Biochemist: A lone tyrosine lies among the strand and helix residues of this site on a Streptomyces protein of the Activator of Hsp90 ATPase 1 family. The binder is a nanobody, numbered sequentially rather than by an antibody scheme.

The target is: MTTTLPLRAHVADGRYTVSTIELVDPMPDGMAFETMVFDTIVDDEVDSRRYRTSTEAVSGHAAFLREIQLIEDALAP

The starting nanobody is: QLQLVESGGGLVQAGGSMRLSCAASRNTSFLPVGWHRQAPGKQRELVAKIRYERTDYADSVKGRFTISRDNTKNTVYLQMNSLKVEDTAVYYCAATFSIRKVFWWGQGTQVTVSS

Computed backbone of the complex, before any changes:
């Protein structure tokens, strides 16, 4: 099973965009992939994580989607 | 709901060591988790925090305190070495969802360092 980067998804009724990419210039510590979370209401990045491998990045992307939605559901009125 | 319980506090002589534990009711590896402390008459201050593989420390504890995480036990630890009387405080564990500025706090555990 193979998932191709980049990945982009929306979560919490489209409030957040979760985008995962391979970095053009890898970091000196070997970090070559990044997830960025954008809040479309405040028009800004509100969270991020870097990874060494594409496998970690795909798993991390899925974790962001699950965890943000779970927490947002728990906070909803 | 996420619950945090601190343990491991008590009385220790200056120069001694102590390890605090913060047990969570569910996995917190996604969230930043920190140890904070509040000494009598002072404001609560961040001591150490961990998220994923990143750690950060207050200058006053660098080289003496180490934060770590065991994801299989949903537990975050604070190893405190070379303890000083000024480390005396109530220590609190906190997790945060910084996207929404939400905090979950433990009840605290007392650490008393005697000379």
């Amino acid at each position: 099973m193979t998932t191709t980067l980049p990945l982009r998804a929306h979560v919490a009724d489209g409030r957040y965009t979760v985008s995962t990419i391979e970095l053009v210039d890898p970091m000196p510590d070997g970090m070559a992939f990044e997830t960025m979370v954008f809040d479309t209401i405040v028009d800004d990045e509100v969270d991020s994580r870097r990874y060494r491998t594409s496998t970690e990045a795909v798993s991390g992307h899925a974790a962001f989607l699950r965890e943000i939605q779970l927490i947002e559901d728990a906070l909803a009125p | 709901q996420l619950q945090l319980v601190e343990s491991g506090g008590g009385l220790v002589q200056a120069g001694g060591s102590m390890r605090l534990s913060c047990a969570a009711s569910r996995n917190t590896s996604f969230l930043p988790v920190g140890w904070h402390r509040q000494a009598p008459g002072k404001q609560r201050e961040l001591v150490a925090k961990i998220r994923y593989e990143r750690t950060d420390y207050a200058d006053s504890v660098k080289g003496r305190f180490t934060i770590s995480r065991d994801n299989t036990k949903n537990t975050v630890y604070l190893q405190m070495n070379s303890l000083k009387v000024e480390d005396t405080a109530v220590y609190y564990c906190a997790a945060t969802f910084s996207i929404r500025k939400v905090f979950w706090w433990g009840q605290g555990t007392q650490v008393t360092v005697s000379s």

Structural biologist: Every structure and binding effect here is computed, not measured. Each variant is compared with its parent, the best design so far.

Biochemist: T28I/F97Y changes CDR1's T28, which has no stable target contact, and CDR3's F97, which rests on target I71 and L75. True or false: it boosts predicted affinity.

Structural biologist: True, greatly, and it becomes the parent. Y97 keeps that packing and adds contact with target E72, including a hydrogen bond. Binder R100 gains a hydrogen bond to target Y16, while R100 and V102 leave target L75. I28 makes no steady contact, so the new hydroxyl is the likelier cause, though it isn't isolated.

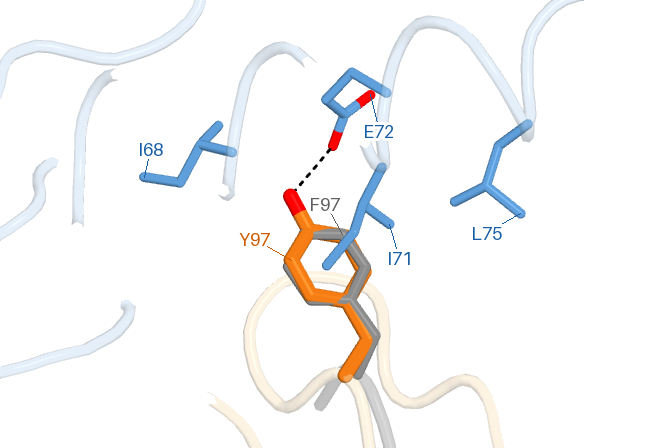
F97Y, with the old side chain gray, the new one orange, and target I68, I71, E72 and L75 blue. Only one of the repeated predictions is pictured each time, with dashes for its possible hydrogen bonds; some don't hold up in repeat predictions, and the text doesn't count them.

Biochemist: R54E/S98K changes residues in CDR2 and CDR3 that lack steady target contacts. Is predicted binding preserved, improved or reduced?

Structural biologist: Improved, and both changes carry forward. K98 forms a salt bridge with target D47, while E54 finds no partner. Complementing that acidic strand may help, but either change could contribute.

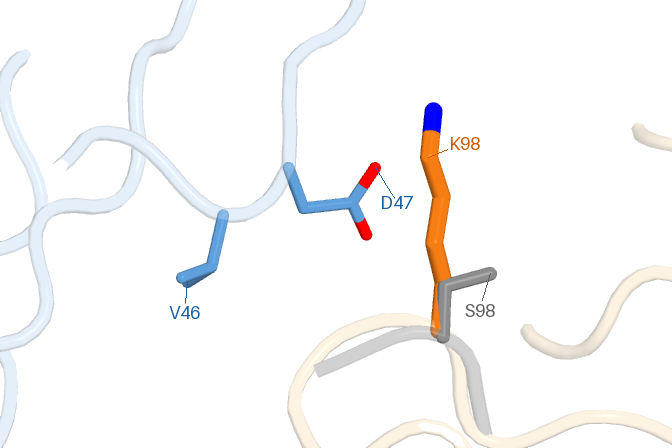
S98K beside target V46 and D47.

Biochemist: R26I/Y97M replaces CDR1's R26, against target L70, and Y97, against target I71, E72 and L75. True or false: it should outperform the parent.

Structural biologist: False, it is predicted to underperform badly. No reliable pose emerges, so I can only suspect the loss of tyrosine's ring and hydroxyl.

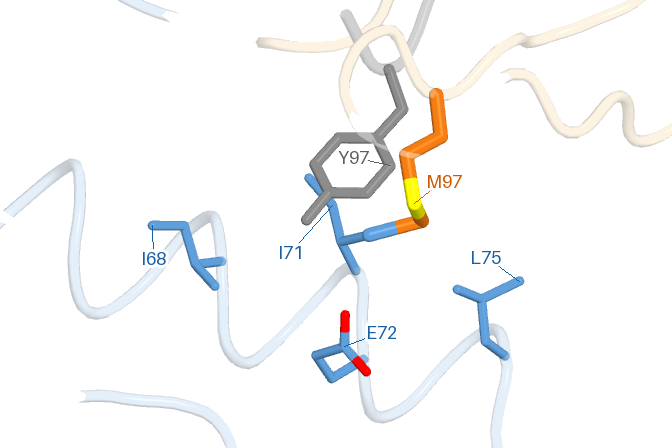
Y97M with target I68, I71, E72 and L75.

Biochemist: CDR1's F30 touches target F64, E67 and I71, and CDR2's Y52 lies against target R49. Does F30V/Y52W compromise predicted binding?

Structural biologist: Yes, severely. V30 trades target I71 for A63 and makes a backbone hydrogen bond to E67, while W52 keeps target R49 and adds F64. Binder N27 and L31 reach target E67 and I71, respectively. These gains don't explain the loss, though valine may cover the helix less well than a ring.

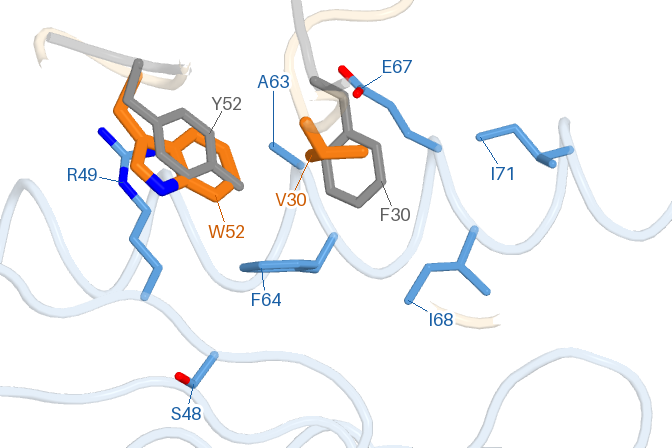
F30V/Y52W with target R49, A63, F64, E67 and I71.

Biochemist: Y52V/Y97N replaces the tyrosines on target R49 and around target E72. Classify predicted binding as increased, decreased or unchanged.

Structural biologist: Sharply decreased, with no dependable pose. The smaller side chains probably cannot replace the rings' broad packing.

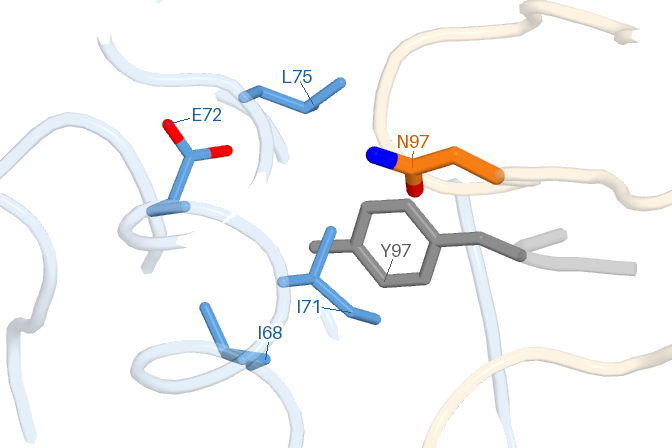
Y97N with target I68, I71, E72 and L75.

Biochemist: R26T/Y52H changes the residues touching target L70 and R49. True or false: modelled affinity rises.

Structural biologist: False, it falls steeply. T26 loses target L70, while H52 still meets R49. Threonine's shorter reach or histidine's smaller ring could be responsible.

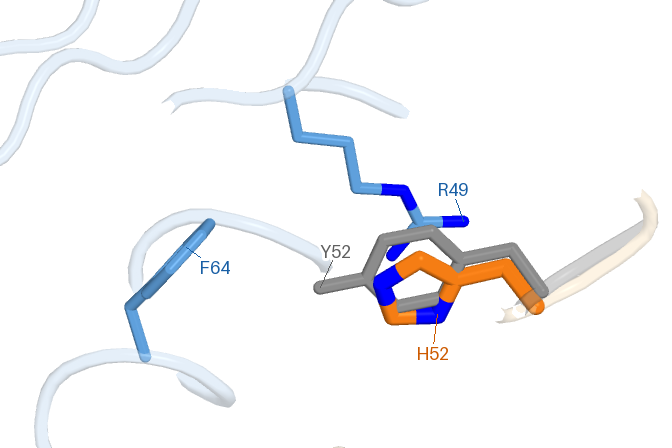
Y52H beside target R49 and F64.

Biochemist: In CDR3, K98 pairs with target D47, and V102 has no steady contact. Does K98R/V102E preserve, improve or reduce predicted binding?

Structural biologist: It greatly reduces it, leaving the pose uncertain. Arginine keeps the positive charge, so I suspect the glutamate, a poor match for target L75 and nearby E72.

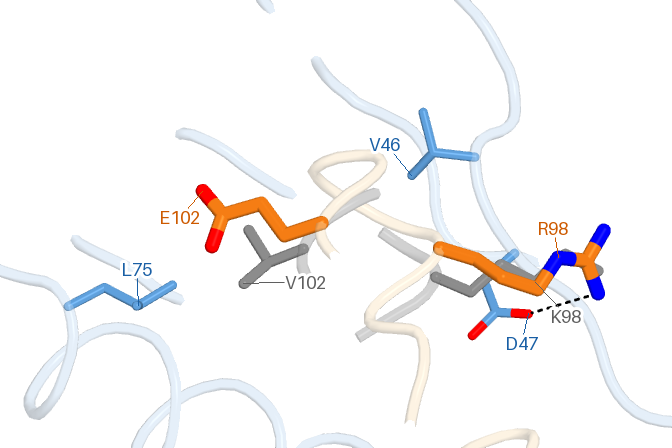
K98R/V102E with target V46, D47 and L75.

Biochemist: Y97F/K98G changes the partners of target E72 and D47. True or false: it should beat the parent.

Structural biologist: False, predicted binding is far weaker, with no trustworthy placement. Neither new residue can make the old polar interaction, and glycine may loosen the loop.

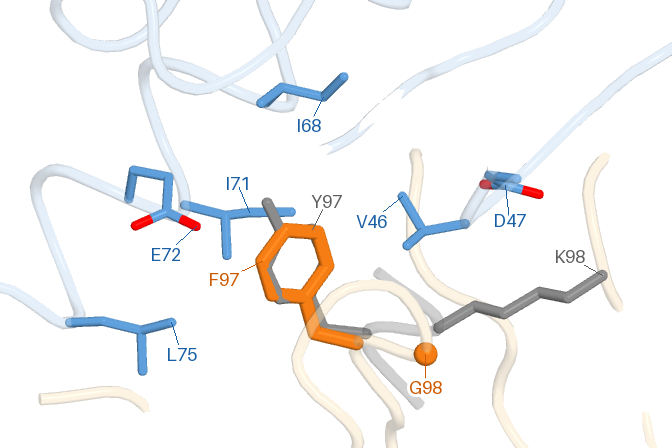
Y97F/K98G with target D47, I71, E72 and L75.

Biochemist: Y97N/K98V alters those same partners of target E72 and D47. Does it compromise modelled binding?

Structural biologist: Yes, heavily. The contacts are unresolved, but losing both a ring and a positive charge is a plausible cause.

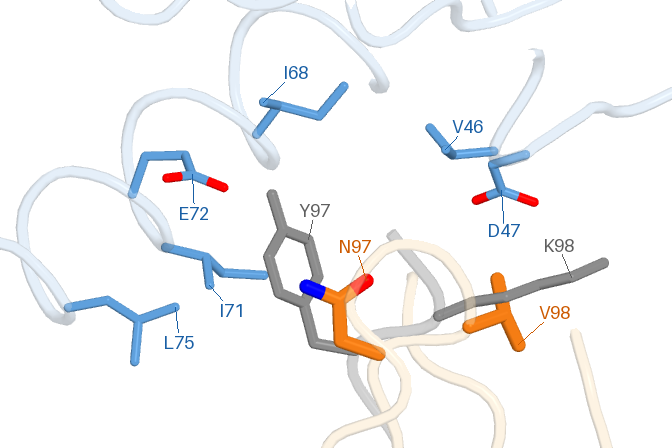
Y97N/K98V laid onto the parent's pose, with target D47, I71, E72 and L75.

Biochemist: CDR2's R51 forms a salt bridge with target D47, and Y97 lies on target I71, E72 and L75. How do you classify R51Y/Y97K?

Structural biologist: Predicted binding is much decreased, without a settled pose. Tyrosine lacks arginine's charge, and lysine probably covers the helix poorly, even if it could pair with target E72.

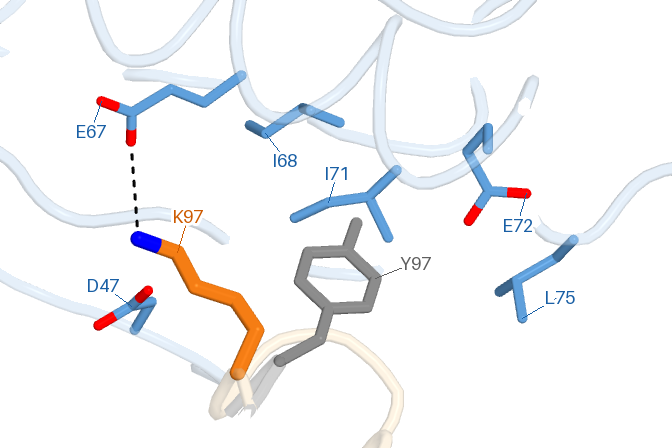
Y97K with target D47, I71, E72 and L75.

Biochemist: Y52R/Y97F changes the tyrosines meeting target R49 and E72. True or false: expected affinity goes up.

Structural biologist: False, it drops a long way, and the geometry is uncertain. R52 might repel target R49, while F97 cannot hydrogen-bond to E72 through its side chain.

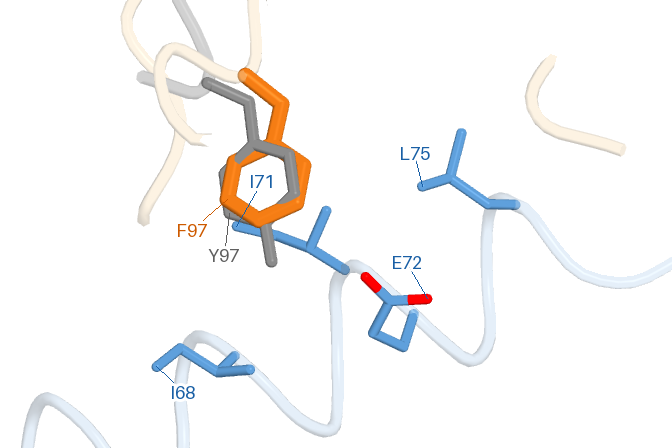
Y97F with target I68, I71, E72 and L75.

Biochemist: CDR3's R100 pairs with target E72, hydrogen-bonds to target Y16 and sits near target R15. Y97 shares E72. Is predicted binding preserved, improved or reduced by Y97I/R100H?

Structural biologist: Greatly reduced, with no credible pose. Isoleucine has no hydroxyl and histidine is mostly neutral, so target E72 may go unsatisfied.

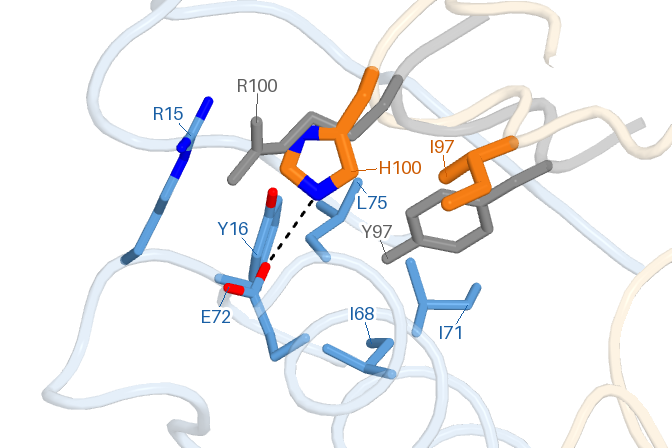
Y97I/R100H with target R15, Y16, I71 and E72.

Biochemist: Y97R/R100W also replaces both partners of target E72. True or false: it should outperform the parent.

Structural biologist: False, it is predicted to fall far behind. The pose is unclear, but the ring and the charge apparently cannot simply trade places.

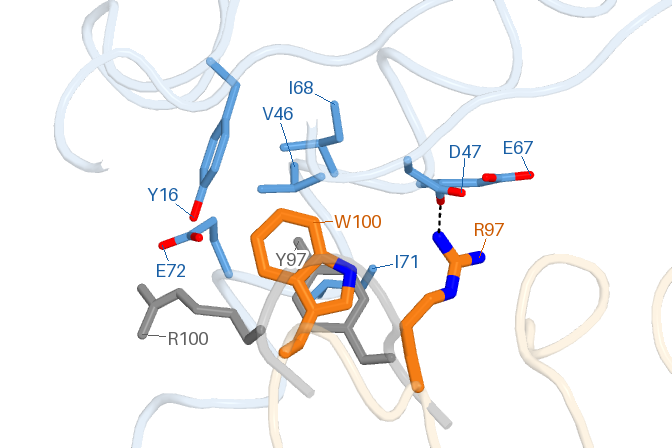
Y97R/R100W with target Y16, D47, I71 and E72.

Biochemist: Does Y97F/R100G, again at the residues bonding to target E72, compromise predicted binding?

Structural biologist: Yes, severely, and no firm pose remains. Neither replacement offers that carboxylate a polar side chain, which may explain it.

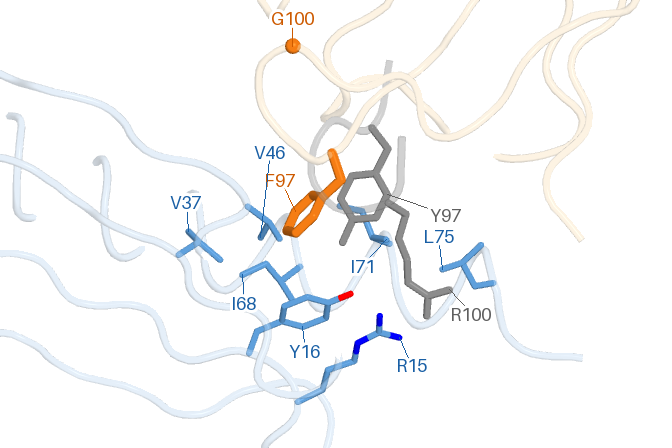
Y97F/R100G with target R15, Y16, I71 and L75.

Biochemist: S29G/Y97F changes CDR1's S29, which lacks a steady contact, and the tyrosine bonded to target E72. Increased, decreased or unchanged?

Structural biologist: Predicted binding is strongly decreased, with the placement in doubt. This again suggests the hydroxyl matters, although glycine could also unsettle CDR1.

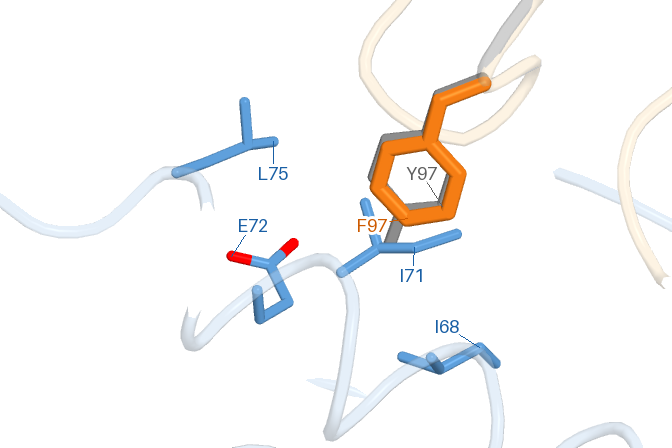
Y97F beside target I68, I71, E72 and L75.

Biochemist: T96F/R100K changes CDR3's T96, with no stable contact, and R100, which engages target E72 and Y16. True or false: it boosts predicted affinity.

Structural biologist: True, and it becomes the parent. K100 lies against target E72 and keeps the salt bridge, without the bond to Y16 or the closeness to R15. Binder K98 loses its bridge to target D47, and F96 has no steady contact. Less charge repulsion may help, or F96 may shape the loop.

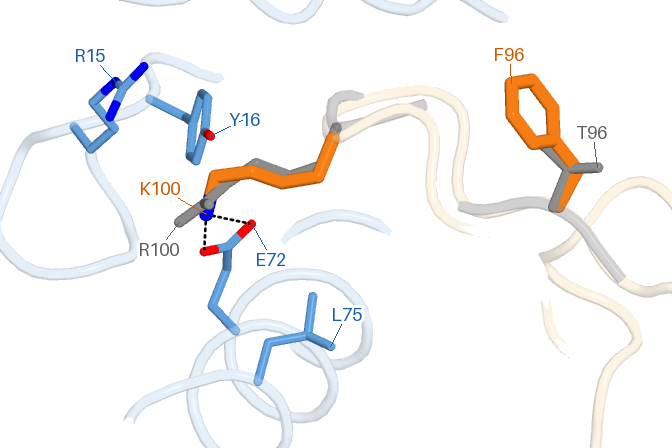
T96F/R100K with target R15, Y16, E72 and L75.

Biochemist: In this parent's CDR1, R26 pairs with target E67 and touches L70, while L31 meets target I71. Does R26E/L31T preserve, improve or reduce predicted binding?

Structural biologist: It reduces it greatly, with no reliable pose. Glutamate probably repels target E67, and threonine offers I71 less hydrophobic surface.

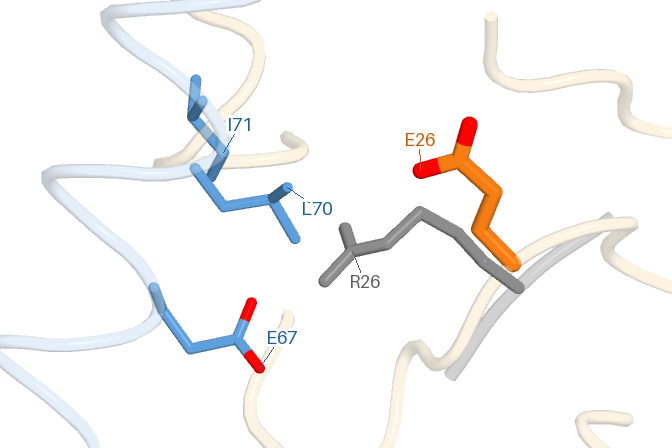
R26E laid onto the parent's pose, with target E67, L70 and I71.

Biochemist: In CDR3, I99 nestles among target Y16, V46, D47 and I68, and V102 again touches target L75. True or false: I99V/V102F should beat the parent.

Structural biologist: False, they roughly tie in predicted binding, so the parent stays. V99 loses only target D47, F102 keeps target L75, and K100 gains a hydrogen bond to target Y16. Both positions may tolerate hydrophobic swaps, or the effects may cancel.

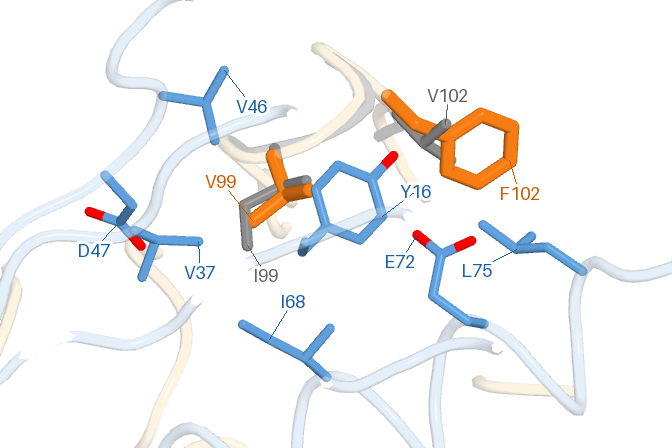
I99V/V102F with target Y16, V46, D47, I68 and L75.

Biochemist: F30 rests on target F64, E67 and I71, and R51 pairs with target D47. Does F30N/R51Y compromise predicted binding?

Structural biologist: Yes, badly. No dependable pose emerges, but giving up both aromatic packing and a charge pair could account for it.

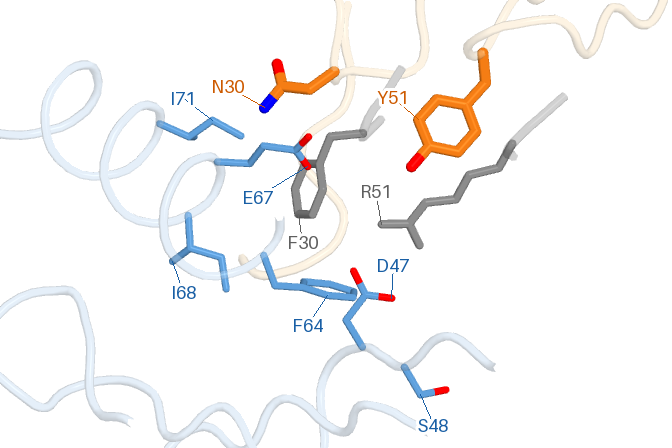
F30N/R51Y with target D47, F64, E67 and I71.

Biochemist: Which design comes out best overall?

Structural biologist: The one carrying T28I/R54E/T96F/F97Y/S98K/R100K. It is predicted to bind far better than the start, with a confidently modelled interface.

Its sequence is: QLQLVESGGGLVQAGGSMRLSCAASRNISFLPVGWHRQAPGKQRELVAKIRYEETDYADSVKGRFTISRDNTKNTVYLQMNSLKVEDTAVYYCAAFYKIKKVFWWGQGTQVTVSS

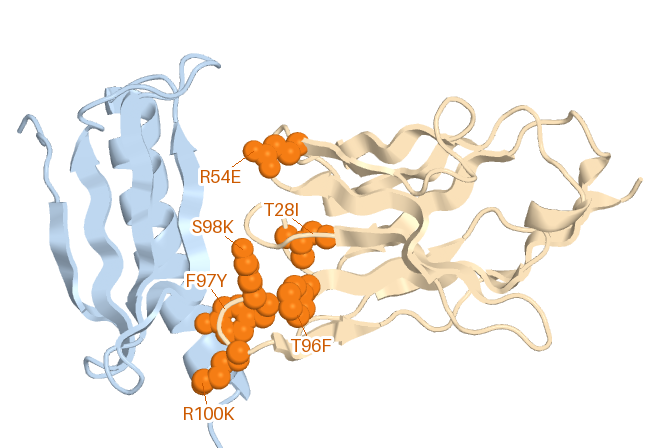
The final complex, with the target pale blue, the binder pale orange and side chains that differ from the start as orange spheres.

Biochemist: So what does this target want from a binder?

Structural biologist: The changes come in pairs, so individual roles are inferred. Along the target's helix, the predictions favor aromatic cover: binder F30 on F64, E67 and I71, and binder Y97 on I71 and L75, with its hydroxyl reaching E72. Binder L31 and W104 add packing on target I71, and Y52 covers target R49. Hydrophobic residues suit binder position 99, among target Y16, V46 and I68, and position 102, on target L75, with some apparent freedom in size.

The predictions also favor positive partners for the target's acids: binder R26 for E67, R51 for D47 and K100 for E72. They argue against acidic residues at binder positions 26 and 102, against losing those positive charges, and against replacing F30, Y52 or Y97, even with another ring at 52 or 97.